Researcher: The target is a fimbrial protein from Providencia, possibly a single domain of it. Which part of its surface does this 93-residue minibinder cover?

Target: MRNLSLSIGCASNQNISYYLIGITDTSNSIFANTLSGTNAAKGVGIQLLRNGNVISANQNVQLGRVGTSSVSLGLSARYARTQGQAMAGKMRTVIGLGCFYL

Starting binder: DSKFYILILFDGDFDLDDDSLKFKEDLDDNDKIKILAFESDDEDVIKKVKYDEDLDVFILGNKKISAYGYDSDDDDKEKSIQFNDDGKLLIKN

Predicted structure:
């Protein structure tokens, strides 16, 4: 599991939440490989975790107040098995965080 | 409704393992992570953003935007996305 050393900060305090955006498997937690063809990895995707807990797509995650001191997103990523036999190959996965203020 | 987006691109090679065909969860040094932050009122903007591997840029419409360089060799450096006093994104090196 790989930790993402990613944080955010704001010039003024804001209550920030986010949700994940992307193409997922049926569990809504494993983001699909966007590559296809014979060289593409199959049966696997990327899963995000916050403080060790899996984050599902469209689930709202509250970061709370974010100000000039950066707040870590606490994100980590791992490969996760989707369906079928996992097959080695090239991976490209895009995960969006839609961030909003309250 | 102020909204901004963070895109995280994972670009690498998945291996089952060395020899046992055991599922390998860990991303290694060959797995690169690129991050882009931007503002938009358009929820569909995520679908419109593309990544050009040859140029190492994100493309939004006709505009090319350089990605933040996050890769496994720099994983001891914290990447920070900052907003200025007006709540707009501040580009960070």
């Amino acid at each position: 599991m790989r930790n993402l050393s990613l944080s955010i900060g704001c010039a003024s305090n804001q209550n920030i939440s986010y949700y994940l955006i992307g193409i997922t498997d049926t569990s809504n937690s494993i983001f699909a490989n966007t590559l296809s063809g014979t060289n593409a990895a199959k049966g696997v995707g990327i899963q995000l975790l916050r403080n060790g807990n899996v984050i599902s797509a469209n689930q709202n995650v509250q970061l709370g107040r974010v100000g000039t001191s950066s707040v870590s997103l606490g994100l980590s990523a791992r490969y996760a098995r989707t369906q079928g036999q996992a097959m080695a190959g090239k991976m490209r996965t895009v995960i969006g965080l839609g961030c909003f203020y309250l | 409704d102020s909204k901004f987006y963070i895109l995280i691109l994972f670009d690498g090679d998945f291996d089952l393992d060395d020899d046992s065909l055991k599922f390998k969860e860990d991303l290694d040094d060959n797995d690169k992570i690129k991050i882009l932050a931007f503002e938009s009122d358009d929820e569909d903007v995520i679908k419109k953003v593309k990544y050009d591997e040859d140029l190492d840029v994100f493309i939004l419409g006709n505009k090319k935007i350089s990605a933040y360089g996050y890769d496994s060799d720099d994983d001891d450096k914290e990447k920070s996305i900052q907003f200025n006093d007006d709540g707009k994104l501040l580009i960070k090196n």

Modeller: It covers two stretches of strand and the hydrophobic surface beside them. Binder strand 1 pairs with the target from G89 to C99, while strand 7 pairs with S5 to A11. A binder loop lies across target R78 to R81. All structures and binding effects here are computed by prediction, not measured.

Researcher: Call the best design so far the template, and let each step swap binder residues in it. Does S80T, in strand 7, bind more or less avidly than the start?

Modeller: More avidly, by prediction, so it becomes the template. S80 hydrogen-bonds to target S70, whereas T80 only grazes that residue and S7 to G9. Threonine's branched side chain favors strands, which may matter more than the lost bond.

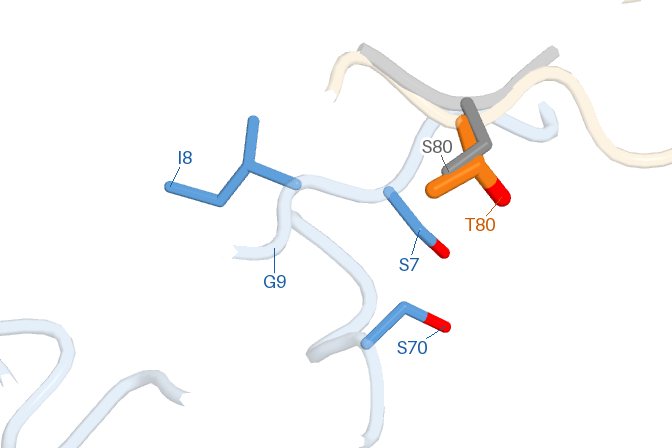
S80T beside target S7, I8, G9 and S70, with the old side chain gray, the new one orange and target residues blue. Each close-up shows one of several predicted models, with close polar atoms joined by dashes; the text follows the consensus of the predictions, so the two can differ.

Researcher: What would you expect from the loop swap D15Y?

Modeller: Expect roughly unchanged binding, so the template stays. Aspartate and tyrosine both just brush target A88, and the ring apparently finds little to rest on.

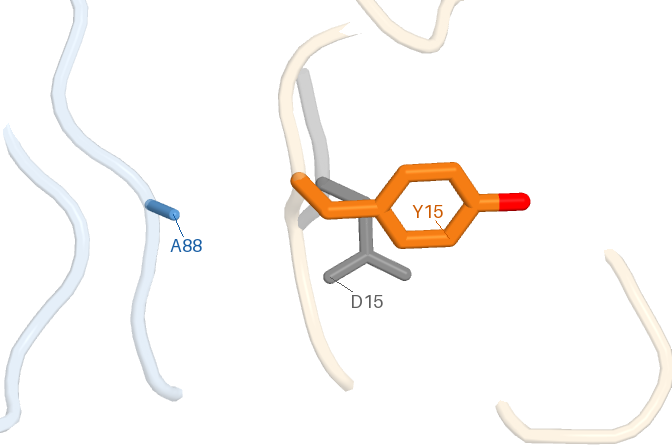
D15Y with target A88.

Researcher: Does L9Y, in strand 1, lose affinity?

Modeller: Yes, predicted affinity is lost, and the swap is dropped. Leucine rests on target V94. Tyrosine keeps that contact and adds packing and a hydrogen bond with R92, but binder F14 comes away from target M91. The larger ring may disturb the fit further along the strand.

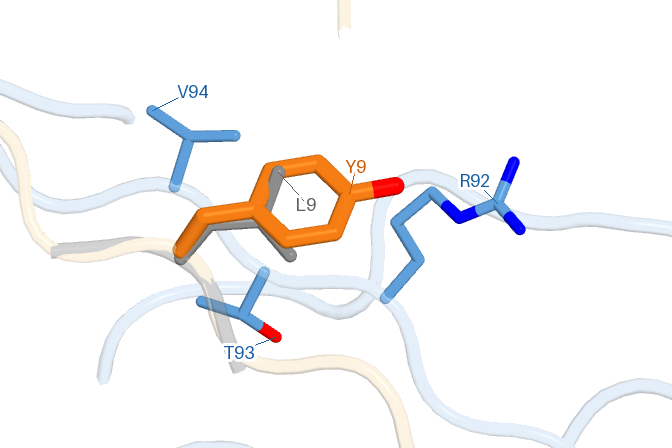
L9Y with target R92, T93 and V94.

Researcher: Summarise the consequence of K3R, L7F, D31I and F83L together.

Modeller: Enhanced binding is predicted, and all four enter the template. In strand 1, R3 trades lysine's hydrogen bond with target Y19 for packing on F100, and F7 reaches G96 as well as V94. A glycine leaves room for a ring. Loop residue I31 gives up aspartate's hydrogen bond and packing with target Y79. In strand 7, L83 keeps the backbone pairing and adds contact with target C10 and Y101. Extra nonpolar contact may explain the gain, but no swap can be singled out.

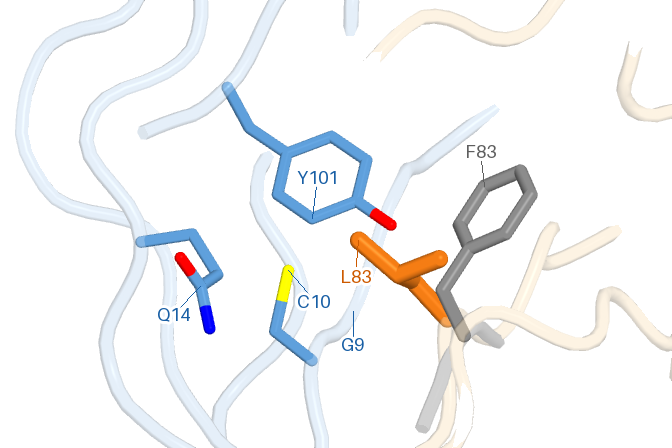
F83L with target G9, C10, Q14 and Y101.

Researcher: Does the loop swap L21T tend to improve or spoil binding?

Modeller: It tends to spoil it in the prediction, so L21 stays. Neither residue has a steady hold on the target. Elsewhere, binder D75 loses its salt bridge to target R2 and other contacts shift both ways, so any cause is probably indirect.

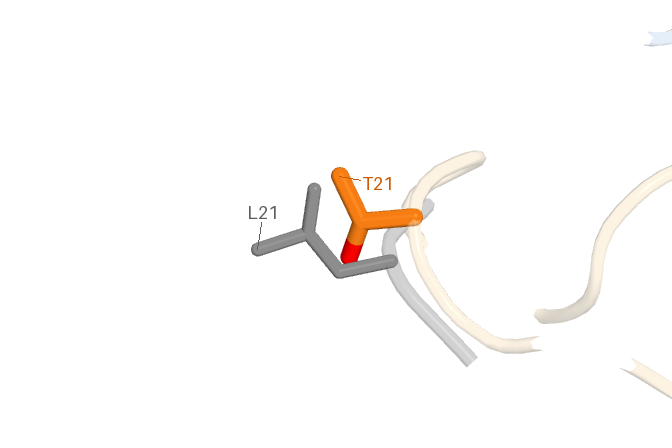
L21T, with no target residue close enough to draw.

Researcher: Is V49L, also in a loop, more or less avid than the template?

Modeller: It is predicted to bind about equally, and the template stands. Neither side chain makes lasting contact with the target, so the extra carbon seems to have little to do.

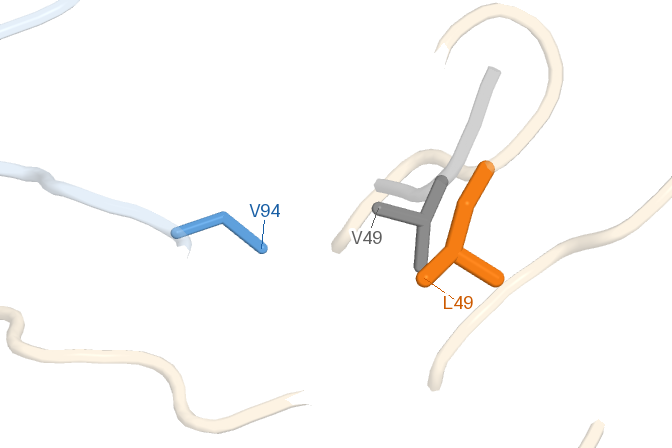
V49L with target V94.

Researcher: What should I expect if loop residue 26 gets the swap D26G?

Modeller: Expect much the same binding, with no change of template. Aspartate's hydrogen bond to the backbone of target M1 disappears. Binder E25 now pairs with M1, leaving target R78 and Y79. The loop seems able to trade one attachment for another.

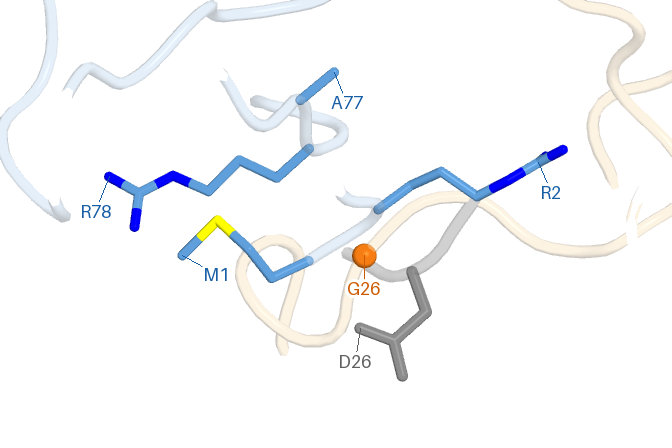
D26G with target M1, R2, A77 and R78.

Researcher: Does D1Y, at the binder's N-terminus, cost affinity?

Modeller: No, predicted affinity is preserved, though the swap is not adopted. Aspartate hardly reaches target F100, Y101 and L102, while tyrosine lies against them. Binder R3 loses its contact with F100, however, so one contact may simply replace another.

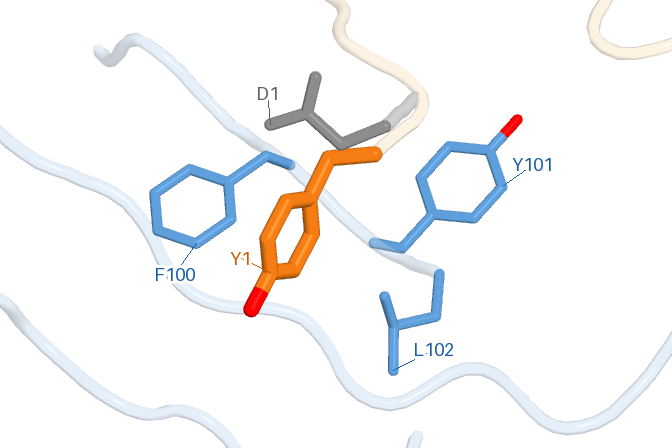
D1Y with target F100, Y101 and L102.

Researcher: Sum up the effect of D11E in strand 1 with I81F and Q82K in strand 7.

Modeller: Reduced binding is predicted, and the set is discarded. E11 keeps the salt bridge to target R92, and K82 sits on G9 as glutamine does. F81 preserves the backbone pairing but loses isoleucine's packing on target L6. That is a plausible cause, although these swaps are not separated.

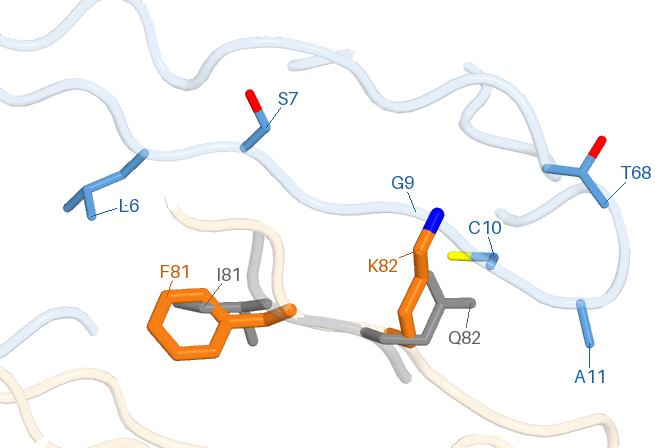
I81F and Q82K with target L6, S7, G9, C10, A11 and T68.

Researcher: Do E78V, K79Y and Q82Y, in and just before strand 7, help or harm?

Modeller: They are predicted to help, and make the new template. V78 exchanges glutamate's hydrogen bond with target S7 for packing on S5. Binder Y79 keeps lysine's backbone bonds to S5 and S7. Y82 spreads over target G9, C10 and A11, where glutamine covers only G9. A flat ring suits such small residues, and valine and tyrosine both favor extended backbones, but the credit belongs to the group.

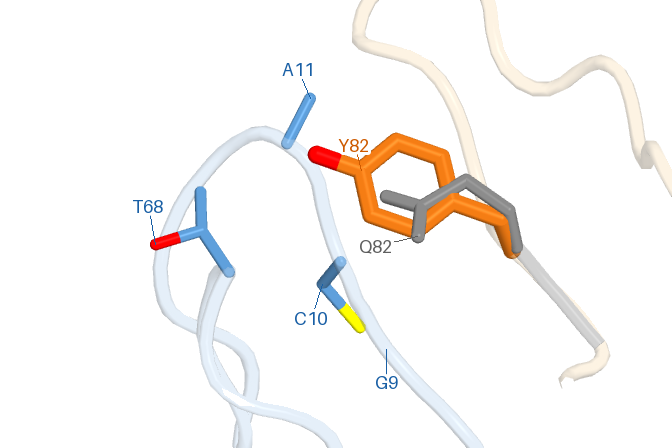
Q82Y with target G9, C10, A11 and T68.

Researcher: Does I35L, in strand 2, bind more or less avidly?

Modeller: More avidly, the prediction says, and it joins the template. Both isomers rest on target L6, and nothing else changes, so the contacts do not explain the gain. Leucine's shape may fit better there.

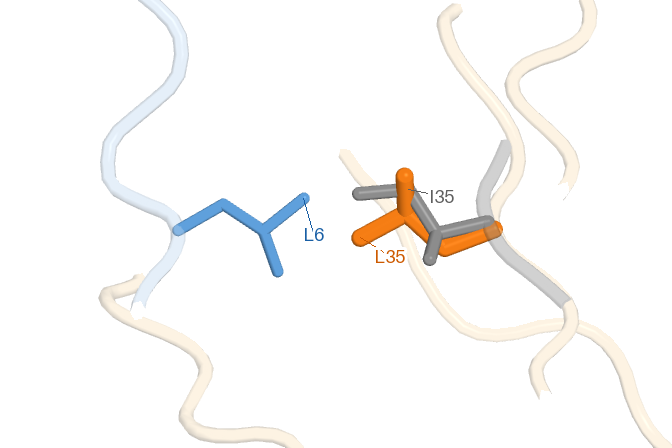
I35L with target L6.

Researcher: What would you expect from F14Y, in strand 1?

Modeller: Expect weaker binding, so F14 stays. Phenylalanine nestles among target A41, V44, Y79, M87 and A88. Tyrosine keeps the backbone bond to G89 but loses A41 and A88. This largely nonpolar pocket probably accommodates the hydroxyl poorly.

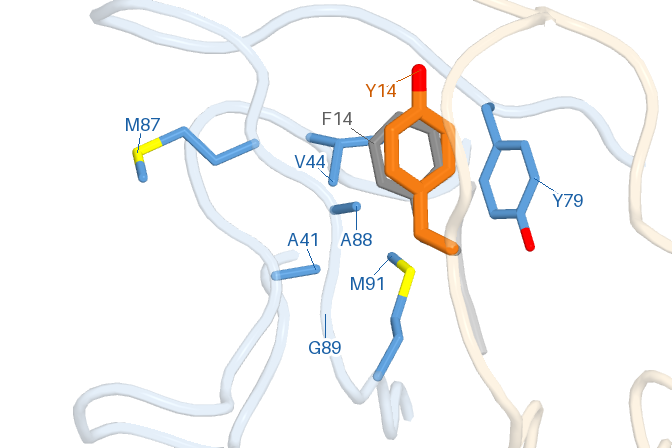
F14Y with target A41, V44, Y79, M87, A88, G89 and M91.

Researcher: Back in strand 7, does T80V lose affinity?

Modeller: Yes, predicted affinity falls, and T80 is retained. Both residues lie against target S7 and are nearly the same shape. Since threonine outdoes both serine and valine, the position may want a branch and a hydroxyl together, though the contacts do not show why.

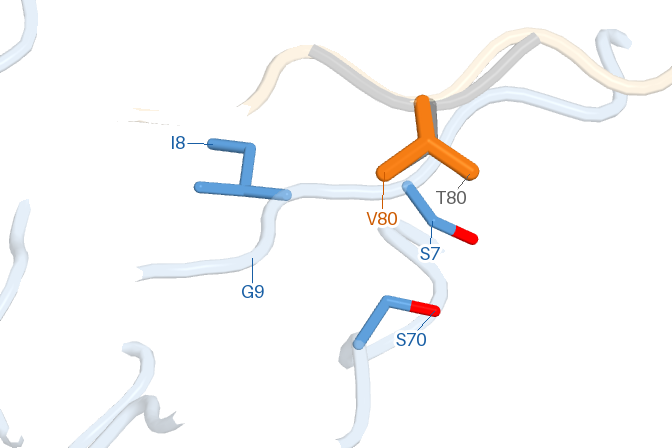
T80V with target S7, I8, G9 and S70.

Researcher: Summarise the consequence of combining D1L, V49L and N84D.

Modeller: Predicted binding is reduced, and the template stands. L1 gains contact with target F100 and L102 while binder R3 loses F100, as with D1Y. L49 again has no steady contact, and the end of strand 7 only skims target A11 with either N84 or D84. V49L alone is neutral in an earlier template, which points tentatively to the other swaps.

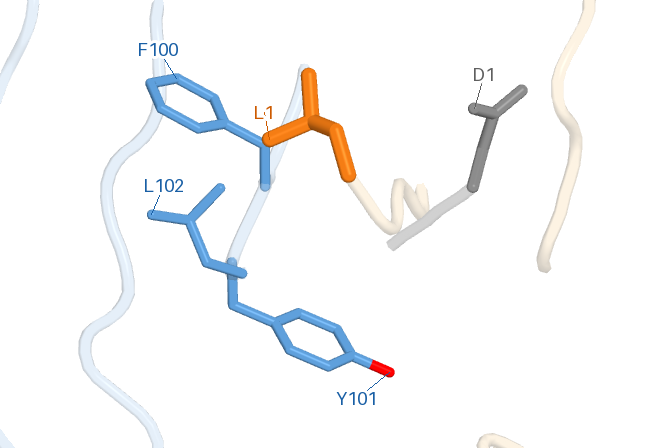
D1L with target F100, Y101 and L102, the old binder laid onto the new pose.

Researcher: Do F10Y, L27I, I81R and Y82K together improve or spoil binding?

Modeller: They are predicted to spoil it badly, and none is kept. In strand 1, Y10 hydrogen-bonds to target Y79 and touches M91, but leaves phenylalanine's partners A77, T93 and I95. Loop residue I27 loses target R2. R81 loses target L6, and K82 gives up C10 and A11 while bonding to the backbone of T68. The new polar bonds seem poor compensation for the lost packing, though the blame cannot be divided.

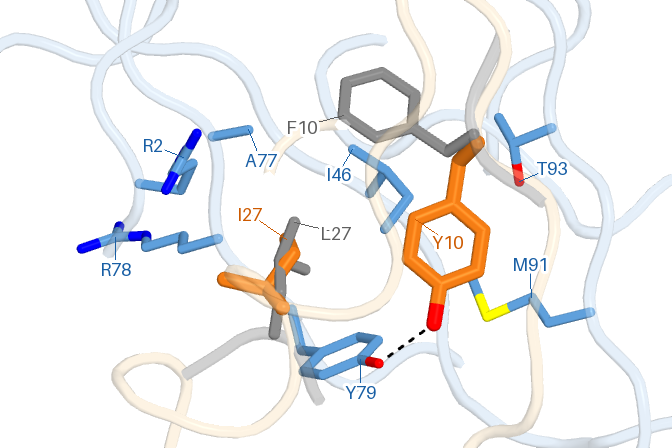
F10Y and L27I with target R2, I46, A77, R78, Y79, M91 and T93.

Researcher: Is F14E more or less avid than the template?

Modeller: Less avid, by prediction, so it is set aside. Glutamate keeps target V44, Y79 and the G89 backbone bond and touches M91, but loses A41, M87 and A88. A charge is likely costly in this pocket, which agrees with F14Y in suggesting that it prefers a nonpolar ring.

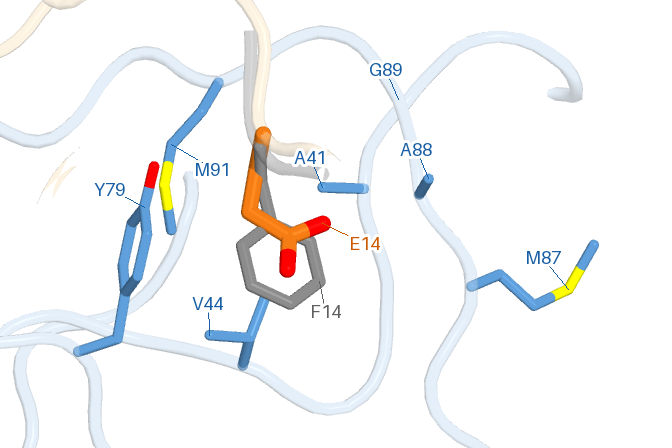
F14E with target A41, V44, Y79, M87, A88, G89 and M91.

Researcher: What do you expect from S2Y, R3K, D15V and Y79K together?

Modeller: Expect far weaker binding, so the template holds. S2 pairs with the backbone of target Y101, whereas Y2 moves onto Y19, I21 and G98 to F100. K3, still on F100, now pairs with C99, suggesting that the start of strand 1 slips out of register. V15 hardly meets target A88, and binder K79 keeps its backbone bonds. The slip is a likely contributor, but no swap is isolated.

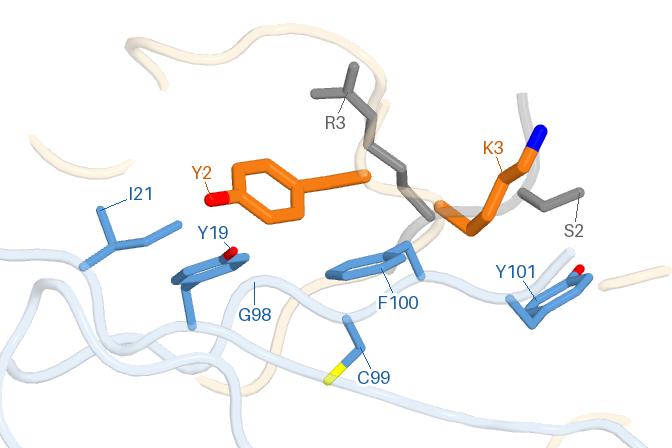
S2Y and R3K with target Y19, I21, G98, C99, F100 and Y101, the old binder laid onto the new pose.

Researcher: Does the loop swap F23W lose affinity?

Modeller: Yes, it is predicted to, and F23 remains. Both rings cover target V44, Y79, A80, R81 and A86. Binder I31 loses a backbone bond to target R2, but the contacts offer no clear explanation. Tryptophan may be too bulky.

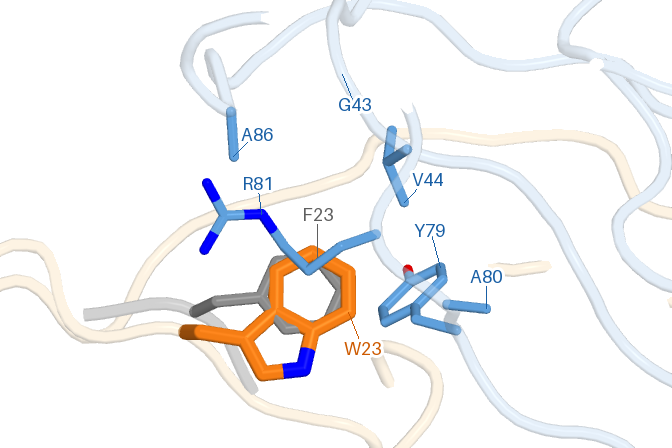
F23W with target G43, V44, Y79, A80, R81 and A86.

Researcher: Which design comes out best overall?

Modeller: The template reached with I35L, which also carries K3R, L7F, D31I, E78V, K79Y, S80T, Q82Y and F83L. Its predicted binding is far better than the start's, and the interface is modelled with confidence.

Final binder: DSRFYIFILFDGDFDLDDDSLKFKEDLDDNIKIKLLAFESDDEDVIKKVKYDEDLDVFILGNKKISAYGYDSDDDDKVYTIYLNDDGKLLIKN

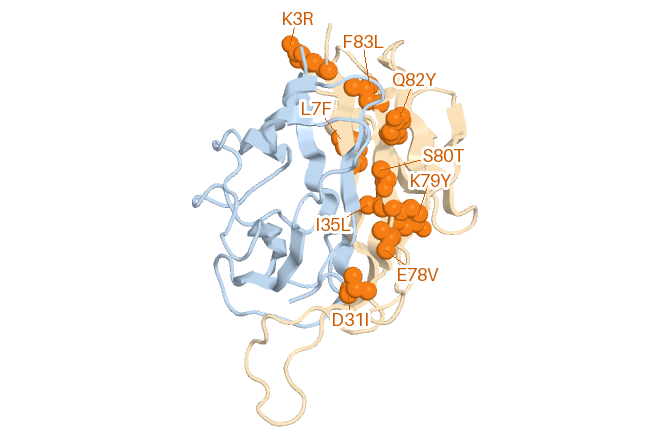
The whole final complex, with the target pale blue, the binder pale orange and side chains that differ from the start as orange spheres.

Researcher: What does this target want from a binder?

Modeller: The predictions favor two strands paired to its backbone, with closely fitting nonpolar side chains around them. Binder F4, I6, I8 and F10 anchor strand 1 along target C99, L97, I95 and T93, and D11 holds a salt bridge to R92. Phenylalanine is favored at binder position 14, in the pocket by target V44 and Y79, and at 23 beside it. Leucine is favored at 9, on target V94, and at 35, on target L6.

In strand 7, they favor threonine at 80. On the weaker evidence of grouped swaps, they also favor isoleucine at 81 against target L6, tyrosine at 82 over G9 to A11, and a small residue at binder position 2.

They argue against a hydroxyl or charge at 14, larger side chains at 9 and 23, and trading nonpolar packing for new hydrogen bonds. The single swaps at binder positions 1, 15, 26 and 49 change little, but L21 is worth keeping even without a steady target contact.